Researcher: The target is a pyridoxamine 5'-phosphate oxidase family protein from Streptomyces.

Target sequence: MVQNNAFRALDRQECIGLLAKVPVGRVVYTRQALPAVLPVNFALDTDASVLLCTSATSDLVRAIDGSVVAFEGDEFDPVTRSGWSVVVTGRAAVVTDPAEHERLSRSGPGSWMPMRDEVFVRIASEVISGRELIGARAAL

Starting nanobody, numbered sequentially: QVQLQESGGGLVQAGGSLRLSCVASGRTISTLVMVWFRQAPGKERKFVAAIGSSGTLYAESVKGRFTISRDNAKNTVHLQMNSLKPEDTAVYYCHSSDFRRGEGYWGKGTQVTVSS

Co-folded model of the target and the binder:
């Protein structure tokens, strides 16, 4: 009888390297005193901070600017029953430095047709943690 | 659209050096985080090094031996690999992402083989 139940705690560098592989994650935040979860496109900076691009008028921006939030990224293969999950916890802030905003505005293919009310939010990597699920094939 | 092309791989003896390059085309990526990954046969792609606006980051297994750098004028990222070991043998991939579109861009990879 072989069981797939191996979990391994990931260190900071493993977490960063895994998050760097995926382009979408989830912001976990408080909205009207309740937990909320929103899938978002993101990029990871080398200090493990999370960068988001969204609308200035979105409910997300109003809920998270200046607040501590969590960001979660994962990848799971249901065939091998293996994968990982990484959580970055930290203060979210709208990018207000004009030079940084301009630099972010020029990044990527979207800069030719920008959103009219585009803002960038950075989630600081105050805490980062992760787990790896090792699948049944790896256990054999 | 962004295209990434790696070069500079090859066969080298342990203790030797190689310099990898990743040239981006399509749009400037000088403000994006650029990442090197490597994939040994039968293994998942693993993080090697990254360069972004907040500086550089290295996997512990390569720290002190590898140096990532960026030439913004040429839209190119380099990975200088010194003191190479057989366990560095892998296909090396350049990666970047577009957080507006939720898309990742991968190069085709360049083979590095380190013989003992």
């Amino acid at each position: 009888m072989v069981q797939n139940n191996a979990f391994r705690a990931l260190d900071r560098q493993e977490c960063i390297g895994l998050l760097a592989k995926v382009p979408v994650g989830r912001v976990v935040y408080t909205r009207q005193a309740l937990p909320a979860v929103l899938p978002v496109n993101f990029a990871l900076d080398t200090d493990a901070s999370v960068l988001l691009c969204t609308s200035a008028t979105s409910d997300l921006v109003r809920a998270i600017d200046g607040s501590v939030v969590a960001f979660e990224g994962d990848e799971f293969d249901p065939v091998t029953r293996s994968g990982w999950s990484v959580v970055v916890t930290g203060r979210a802030a709208v990018v207000t430095d004009p030079a940084e905003h301009e630099r972010l505005s020029r990044s990527g293919p979207g800069s030719w047709m920008p959103m009219r009310d585009e803002v960038f939010v950075r989630i600081a990597s105050e805490v980062i943690s992760g787990r790896e699920l090792i699948g049944a094939r790896a256990a054999l | 659209q962004v295209q990434l092309q790696e070069s500079g791989g090859g066969l080298v003896q342990a203790g030797g050096s190689l310099r990898l390059s990743c040239v981006a085309s399509g749009r400037t990526i000088s403000t994006l985080v650029m990442v090197w990954f490597r994939q040994a046969p039968g293994k998942e792609r693993k993080f090697v090094a990254a360069i972004g606006s907040s500086g550089t980051l290295y996997a512990e297994s390569v720290k002190g031996r590898f140096t990532i750098s960026r030439d913004n004028a040429k839209n190119t990222v380099h990975l200088q690999m010194n003191s190479l070991k057989p366990e560095d043998t892998a296909v090396y991939y350049c990666h970047s992402s577009d957080f507006r579109r939720g898309e990742g861009y991968w190069g085709k990879g360049t083979q590095v083989t380190v013989s003992s």

Modeller: Every structure and every change in binding described here is a prediction, with nothing measured.

Researcher: The first trial is p.Ser54Ala, in CDR2. The binder's serine hydrogen-bonds to target Asp45 through both backbone and side chain, and rests against Asp47. What happens?

Modeller: Predicted binding is improved, and this becomes the template, the design that further replacements build on. Ala54 keeps the backbone bond and lies against both aspartates, while binder Phe99 gains contact with target Leu52. The hydroxyl seems dispensable, perhaps because its bond scarcely repays the cost of shedding water.

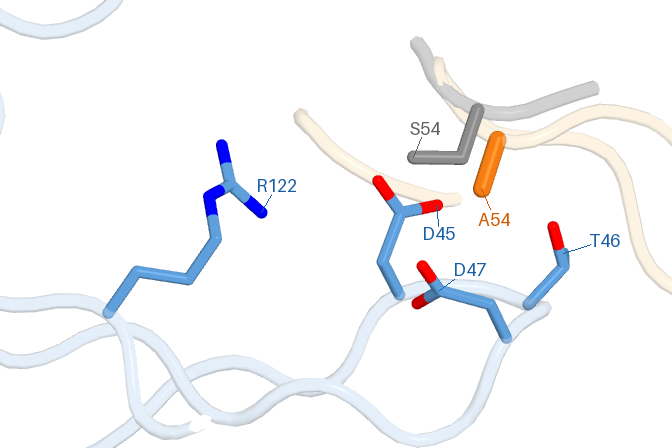
p.Ser54Ala beside target Asp45, Thr46 and Asp47, with the old side chain gray, the new one orange and target residues blue. These views use one predicted model apiece and draw its polar contacts as dashes; the text counts only contacts that most of the models share.

Researcher: What about p.Gly52Thr, where the CDR2 glycine only grazes target Asp45 and Thr46?

Modeller: It comes out far behind in the prediction, so the template stands. No reliable binding arrangement emerges. There may be no room for a branched side chain, or the loop may need glycine's flexibility.

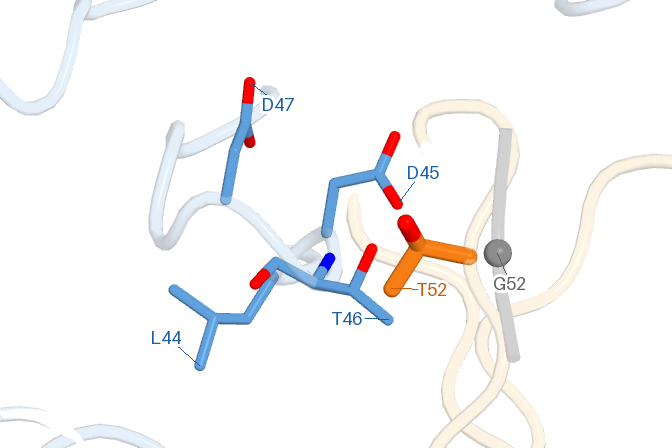
p.Gly52Thr laid onto the earlier design's pose, near target Leu44 to Asp47.

Researcher: In CDR1, Arg27 brushes target Pro109, Gly110 and Ser111, and Ile29 brushes Gly108 and Pro109. How does p.Arg27Tyr/p.Ile29Pro fare?

Modeller: The pair outperforms the template in silico and is carried forward. Tyr27 lies against Gly108 and Pro109, while Pro29 has no lasting contact. Binder Gly26 and Thr28 now form backbone-to-backbone hydrogen bonds with target Gly110 and Gly108, and binder Thr31 bonds to Ser107, though Phe99 loses Leu52. Aromatic rings suit proline surfaces, and Pro29 may stiffen CDR1, but their contributions cannot be separated.

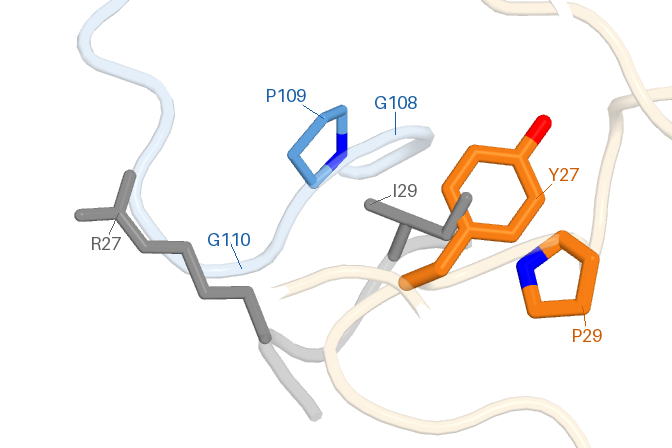
p.Arg27Tyr/p.Ile29Pro by target Gly108, Pro109 and Gly110, with the old binder laid onto the new pose.

Researcher: Next is p.Gly26Met/p.Arg101Ser. Gly26 has that bond to target Gly110; Arg101, in CDR3, touches Pro109 and Trp112 and hydrogen-bonds to Ser111.

Modeller: This is expected to reduce affinity, and neither is kept. Met26 makes no stable contact, and Ser101 has only a backbone bond to target Asn41. Binder Thr28 also loses its bond to Gly108. Both replacements plausibly loosen the hold on this target loop.

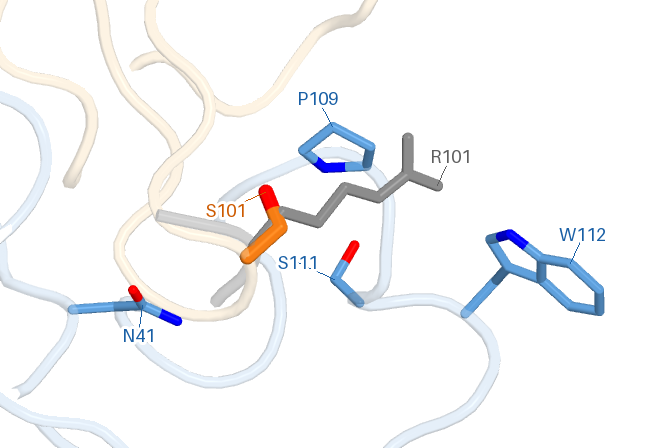
p.Arg101Ser with target Asn41, Pro109, Ser111 and Trp112.

Researcher: And p.Gly55Gln/p.Ser97Tyr? The backbone of Gly55, in CDR2, bonds to target Thr46, and Ser97, in CDR3, sits against Pro23.

Modeller: The variant underperforms badly in silico and is dropped. The prediction finds no convincing pose, leaving no contacts to interpret. Both side chains grow considerably, so crowding at either site is possible.

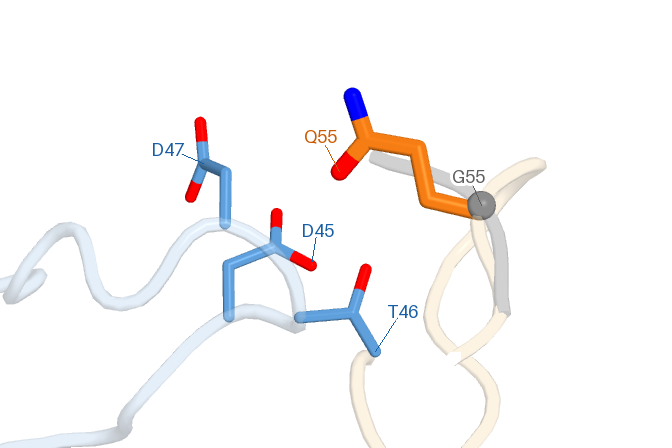
p.Gly55Gln laid onto the earlier design's pose, beside target Asp45, Thr46 and Asp47.

Researcher: Consider p.Val33Leu/p.Ser53Leu. Val33, in CDR1, contacts target Leu44, Asp45 and Thr46. Ser53, in CDR2, bonds to Asp45 by backbone and side chain.

Modeller: Together they come out ahead in the prediction and form the new template. Leu33 touches the same residues as valine, and Leu53 retains the backbone bond. The serine's side-chain bond goes, as does binder Thr31's bond to Ser107. Burying more nonpolar surface might help, but the contacts don't explain the gain or show which leucine supplies it.

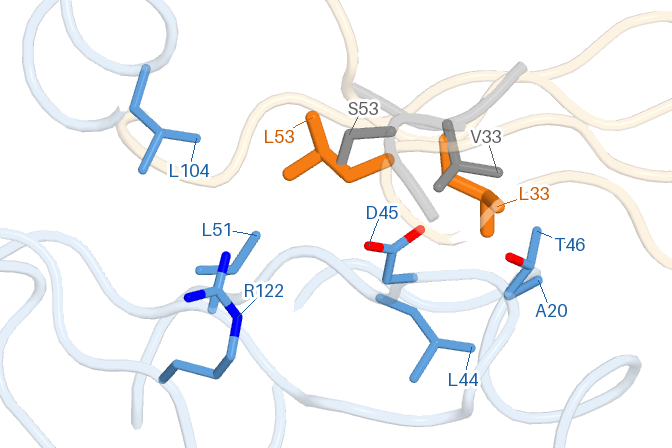
p.Val33Leu/p.Ser53Leu among target Leu44, Asp45, Thr46, Leu51 and Leu104.

Researcher: What does p.Leu57Arg/p.His95Tyr do? Leu57, in CDR2, leans on target Ile16 and Thr46; His95, in CDR3, hydrogen-bonds to the backbone of Ala20.

Modeller: Predicted binding is sharply reduced, and the template stays. Arg57 keeps Thr46 but gives up Ile16 and brings its positive charge near target Arg12. Tyr95 touches Ala20 and Lys21, bonding to the latter's backbone instead. CDR1 loses its backbone bonds to Gly108 and Gly110. Charge repulsion is a likely contributor, though the bulkier tyrosine may also shift the binder.

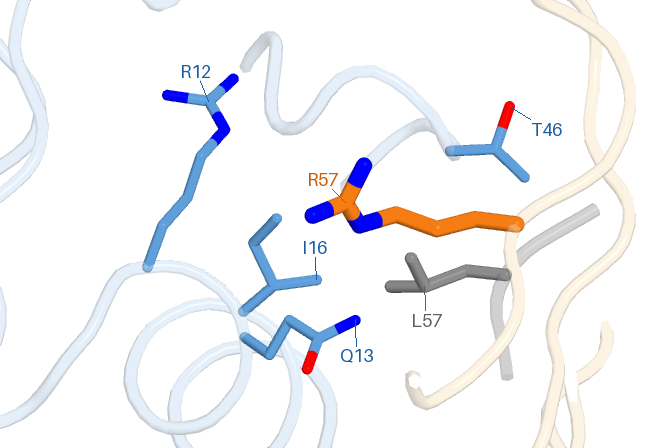
p.Leu57Arg near target Arg12, Gln13, Ile16 and Thr46.

Researcher: Now p.Leu53Ile alone, at the binder leucine whose backbone bonds to target Asp45.

Modeller: Predicted binding is essentially unchanged, so leucine remains. Ile53 makes the same bond, and binder Thr31 regains its bond to Ser107. The branching of this side chain seems to matter little, as suits a contact made through the backbone.

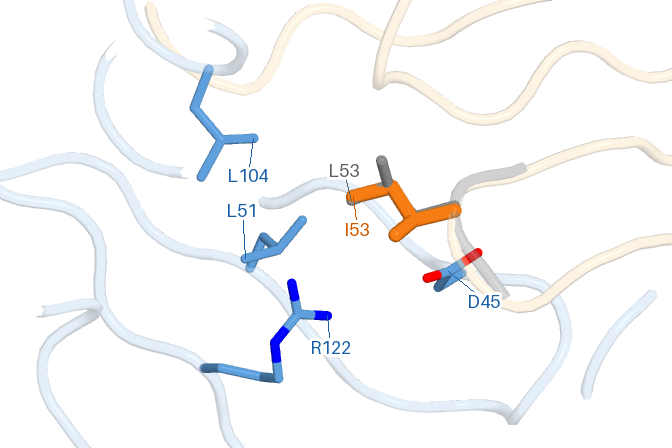
p.Leu53Ile with target Asp45, Leu51, Leu104 and Arg122.

Researcher: How about p.Leu33Thr/p.Arg101Ser? Binder Leu33 covers target Leu44 to Thr46, and Arg101 engages Pro109, Ser111 and Trp112.

Modeller: That pair falls behind in the prediction and is set aside. Thr33 trades the packing for a hydrogen bond to Leu44's backbone, and Ser101 retains only Trp112. Shorter side chains probably cover too little surface. Both variants carrying Ser101 do worse, which casts suspicion on it without isolating it.

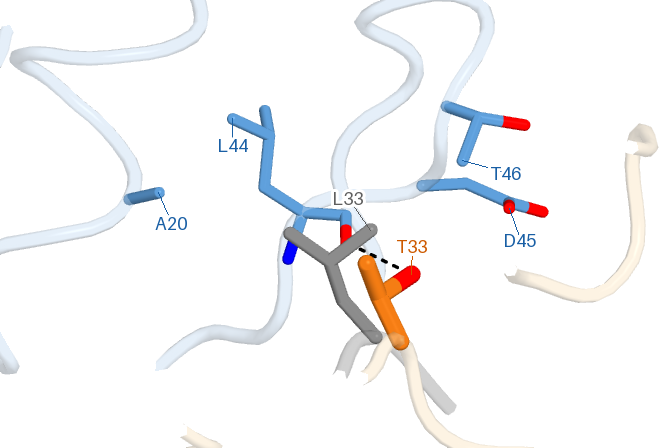
p.Leu33Thr beside target Ala20, Leu44, Asp45 and Thr46.

Researcher: Take p.Leu32Lys/p.Asp98Glu. Leu32, in CDR1, rests on target Ser107, and Asp98, in CDR3, on Pro109.

Modeller: These replacements are expected to reduce affinity and are not retained. Lys32 still touches Ser107 and adds a hydrogen bond to it, while Glu98 stays on Pro109. Binder framework residue Arg45 loses a backbone bond to target Lys21. The local contacts offer little explanation, although partly burying a lysine could be costly.

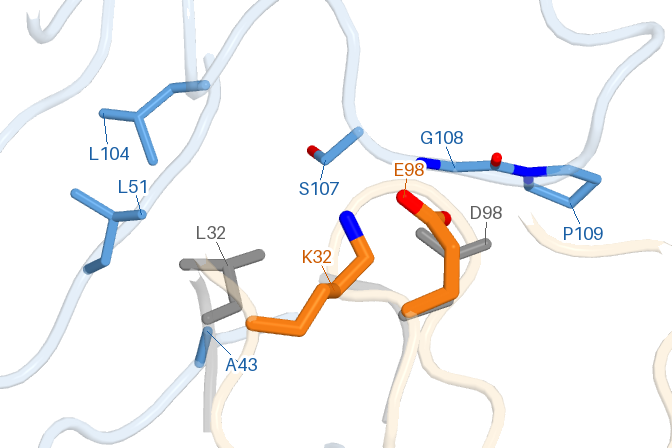
p.Leu32Lys/p.Asp98Glu with target Leu51, Leu104, Ser107, Gly108 and Pro109.

Researcher: In p.Ser30Gly/p.Gly102Leu, the CDR1 serine has no consistent target contact, and the CDR3 glycine just skims Pro23, Val24 and Asn41. What is the result?

Modeller: It underperforms in silico, leaving the template in place. Leu102 settles against Val24 and Asn41, and Gly30 grazes Ser107, so lost contacts are not the explanation. Removing one glycine and introducing another may disturb the loops' preferred shapes.

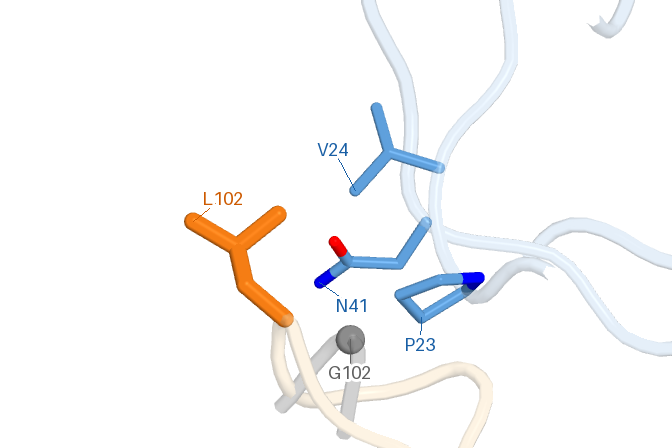
p.Gly102Leu next to target Pro23, Val24 and Asn41.

Researcher: Then p.Arg100Val, in CDR3. The arginine forms a salt bridge with target Glu118, hydrogen-bonds to the backbones of Leu104, Ser105 and Ser107, and touches Cys53 and Trp112. Its own backbone bonds to Asn41.

Modeller: Predicted binding drops steeply, and arginine stays. Of those contacts, Val100 preserves only the Asn41 bond, and CDR1's backbone bonds to Gly108 and Gly110 vanish too. Valine has no charge, side-chain donors or reach, so it presumably leaves the polar site unsatisfied.

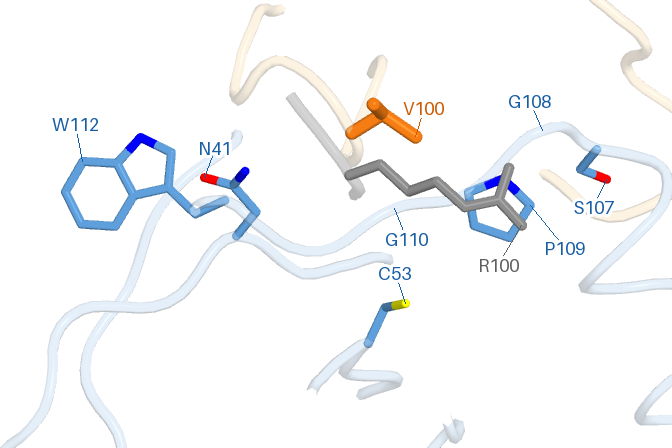
p.Arg100Val with target Asn41, Cys53, Ser107 to Gly110 and Trp112.

Researcher: What of p.Ala54Pro? The binder's alanine has a backbone bond to target Asp45 and contacts Asp47.

Modeller: Proline comes out behind in the prediction, so alanine is kept. Pro54 touches Asp45 but loses the bond and the Asp47 contact, and binder Arg45 loses its bond to Lys21. Serine and alanine both offer a backbone NH, which proline lacks, and that probably accounts for the difference.

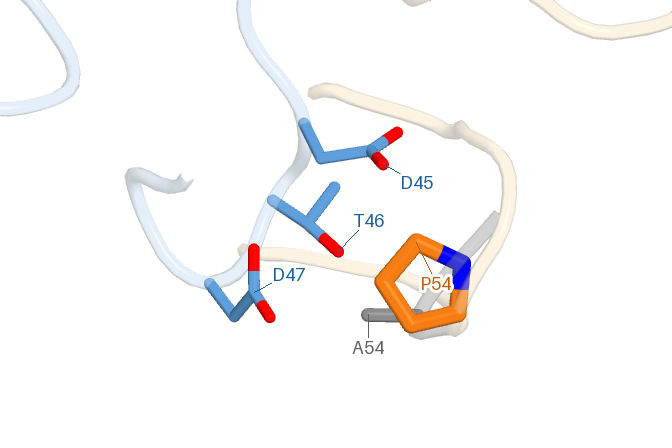
p.Ala54Pro beside target Asp45, Thr46 and Asp47.

Researcher: Back in CDR1, there is p.Gly26Ser/p.Pro29Gln. Gly26 bonds to target Gly110's backbone, while Pro29 has no regular partner.

Modeller: The variant comes out about level in the prediction, and the template is unchanged. Ser26 loses the bond, and Gln29 lightly touches Arg106 to Gly108. Binder Thr28 loses its Gly108 bond and Arg101 its Trp112 contact, while Leu32 gains target Leu104. The changes may offset each other; neither Pro29 nor those CDR1 bonds look indispensable.

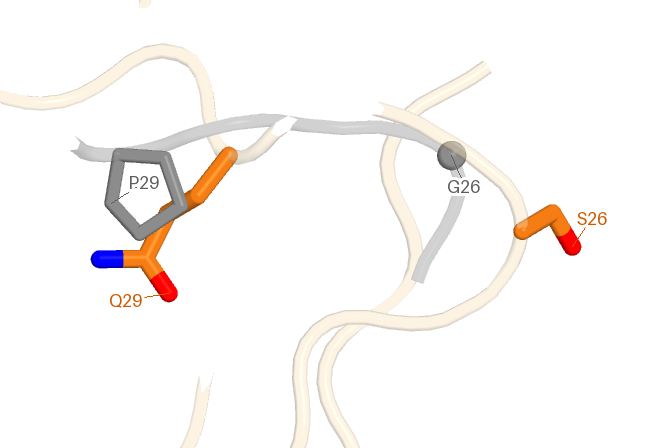
p.Gly26Ser/p.Pro29Gln, with no target residue close enough to be drawn.

Researcher: And p.Tyr27Met/p.Gly55Leu? Binder Tyr27 lies on target Gly108 and Pro109, and Gly55 has its backbone bond to Thr46.

Modeller: This is expected to reduce affinity greatly and is discarded. Met27 hardly reaches Gly108, and Leu55 contacts Asp47 without the Thr46 bond. Binder Leu33 loses Asp45 and Thr46 and bonds to Leu44's backbone, suggesting a shifted pose. Both variants that replace Gly55 fare far worse, hinting that glycine is needed, but losing the tyrosine ring could matter too.

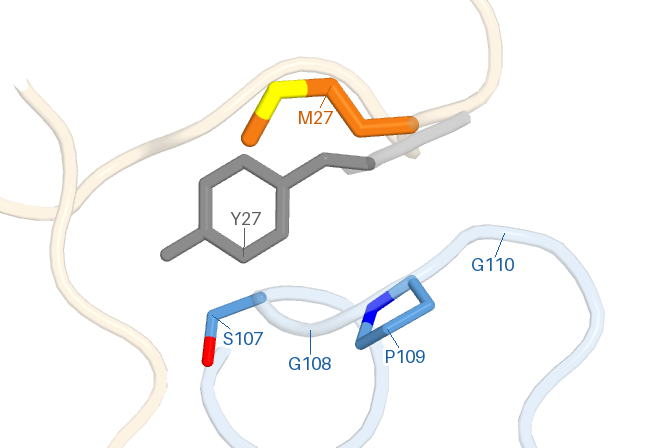
p.Tyr27Met near target Ser107, Gly108, Pro109 and Gly110.

Researcher: What happens with p.Arg100Trp, replacing the binder arginine that pairs with target Glu118 and bonds to the Leu104, Ser105 and Ser107 backbones?

Modeller: It underperforms by a wide margin in silico, and arginine is retained. Trp100 fits against Cys53, Ser105, Gly108, Pro109, Glu118 and Phe120, but the salt bridge and hydrogen bonds are gone. With valine also far behind, this site appears to need charge and hydrogen-bond donors, which bulk cannot replace.

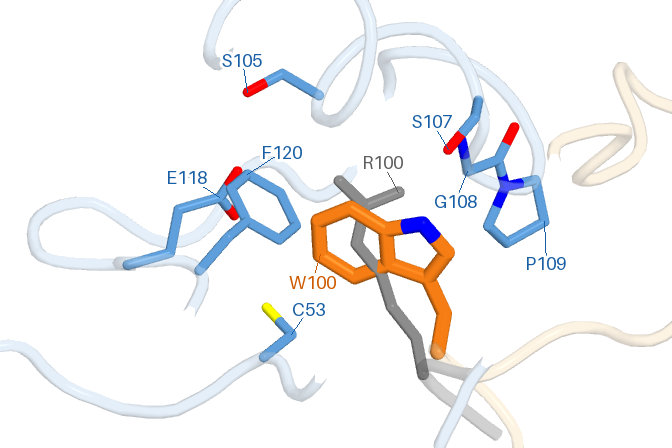
p.Arg100Trp among target Cys53, Ser105, Gly108, Pro109, Glu118 and Phe120.

Researcher: Which design is best overall?

Modeller: The one carrying p.Arg27Tyr/p.Ile29Pro/p.Val33Leu/p.Ser53Leu/p.Ser54Ala. It comes out far ahead of the start in the prediction, with a confidently modelled interface.

Final sequence: QVQLQESGGGLVQAGGSLRLSCVASGYTPSTLLMVWFRQAPGKERKFVAAIGLAGTLYAESVKGRFTISRDNAKNTVHLQMNSLKPEDTAVYYCHSSDFRRGEGYWGKGTQVTVSS

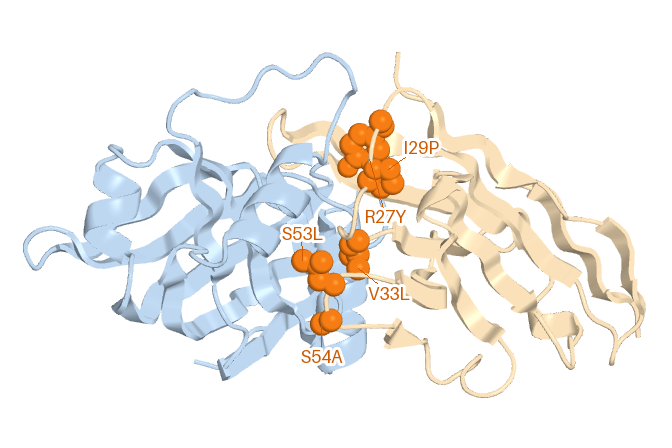
The final complex, with the target pale blue, the binder pale orange and side chains that differ from the start as orange spheres.

Researcher: So what does this target want from a binder?

Modeller: The predictions most clearly favor arginine at binder position 100, pairing with target Glu118 and bonding to the backbone around Leu104 to Ser107. Beside it, Phe99 occupies a largely hydrophobic patch including target Phe42, Leu51 and Phe120, though it is never varied.

Along target Leu44 to Asp47, they favor backbone hydrogen bonds from binder positions 53 to 55, with leucine or isoleucine at 53, alanine at 54 and glycine at 52. Paired trials also support Gly55 and Leu33, an aromatic ring at 27 and a long arginine at 101 against target Pro109, and Leu57 and His95 against the helix bearing Ile16 and Ala20.

The predictions argue against nonpolar replacements at 100, proline at 54 and enlarging Gly52, and more tentatively against enlarging Gly55 or placing positive charge near target Arg12. An added contact alone is no assurance of better predicted binding.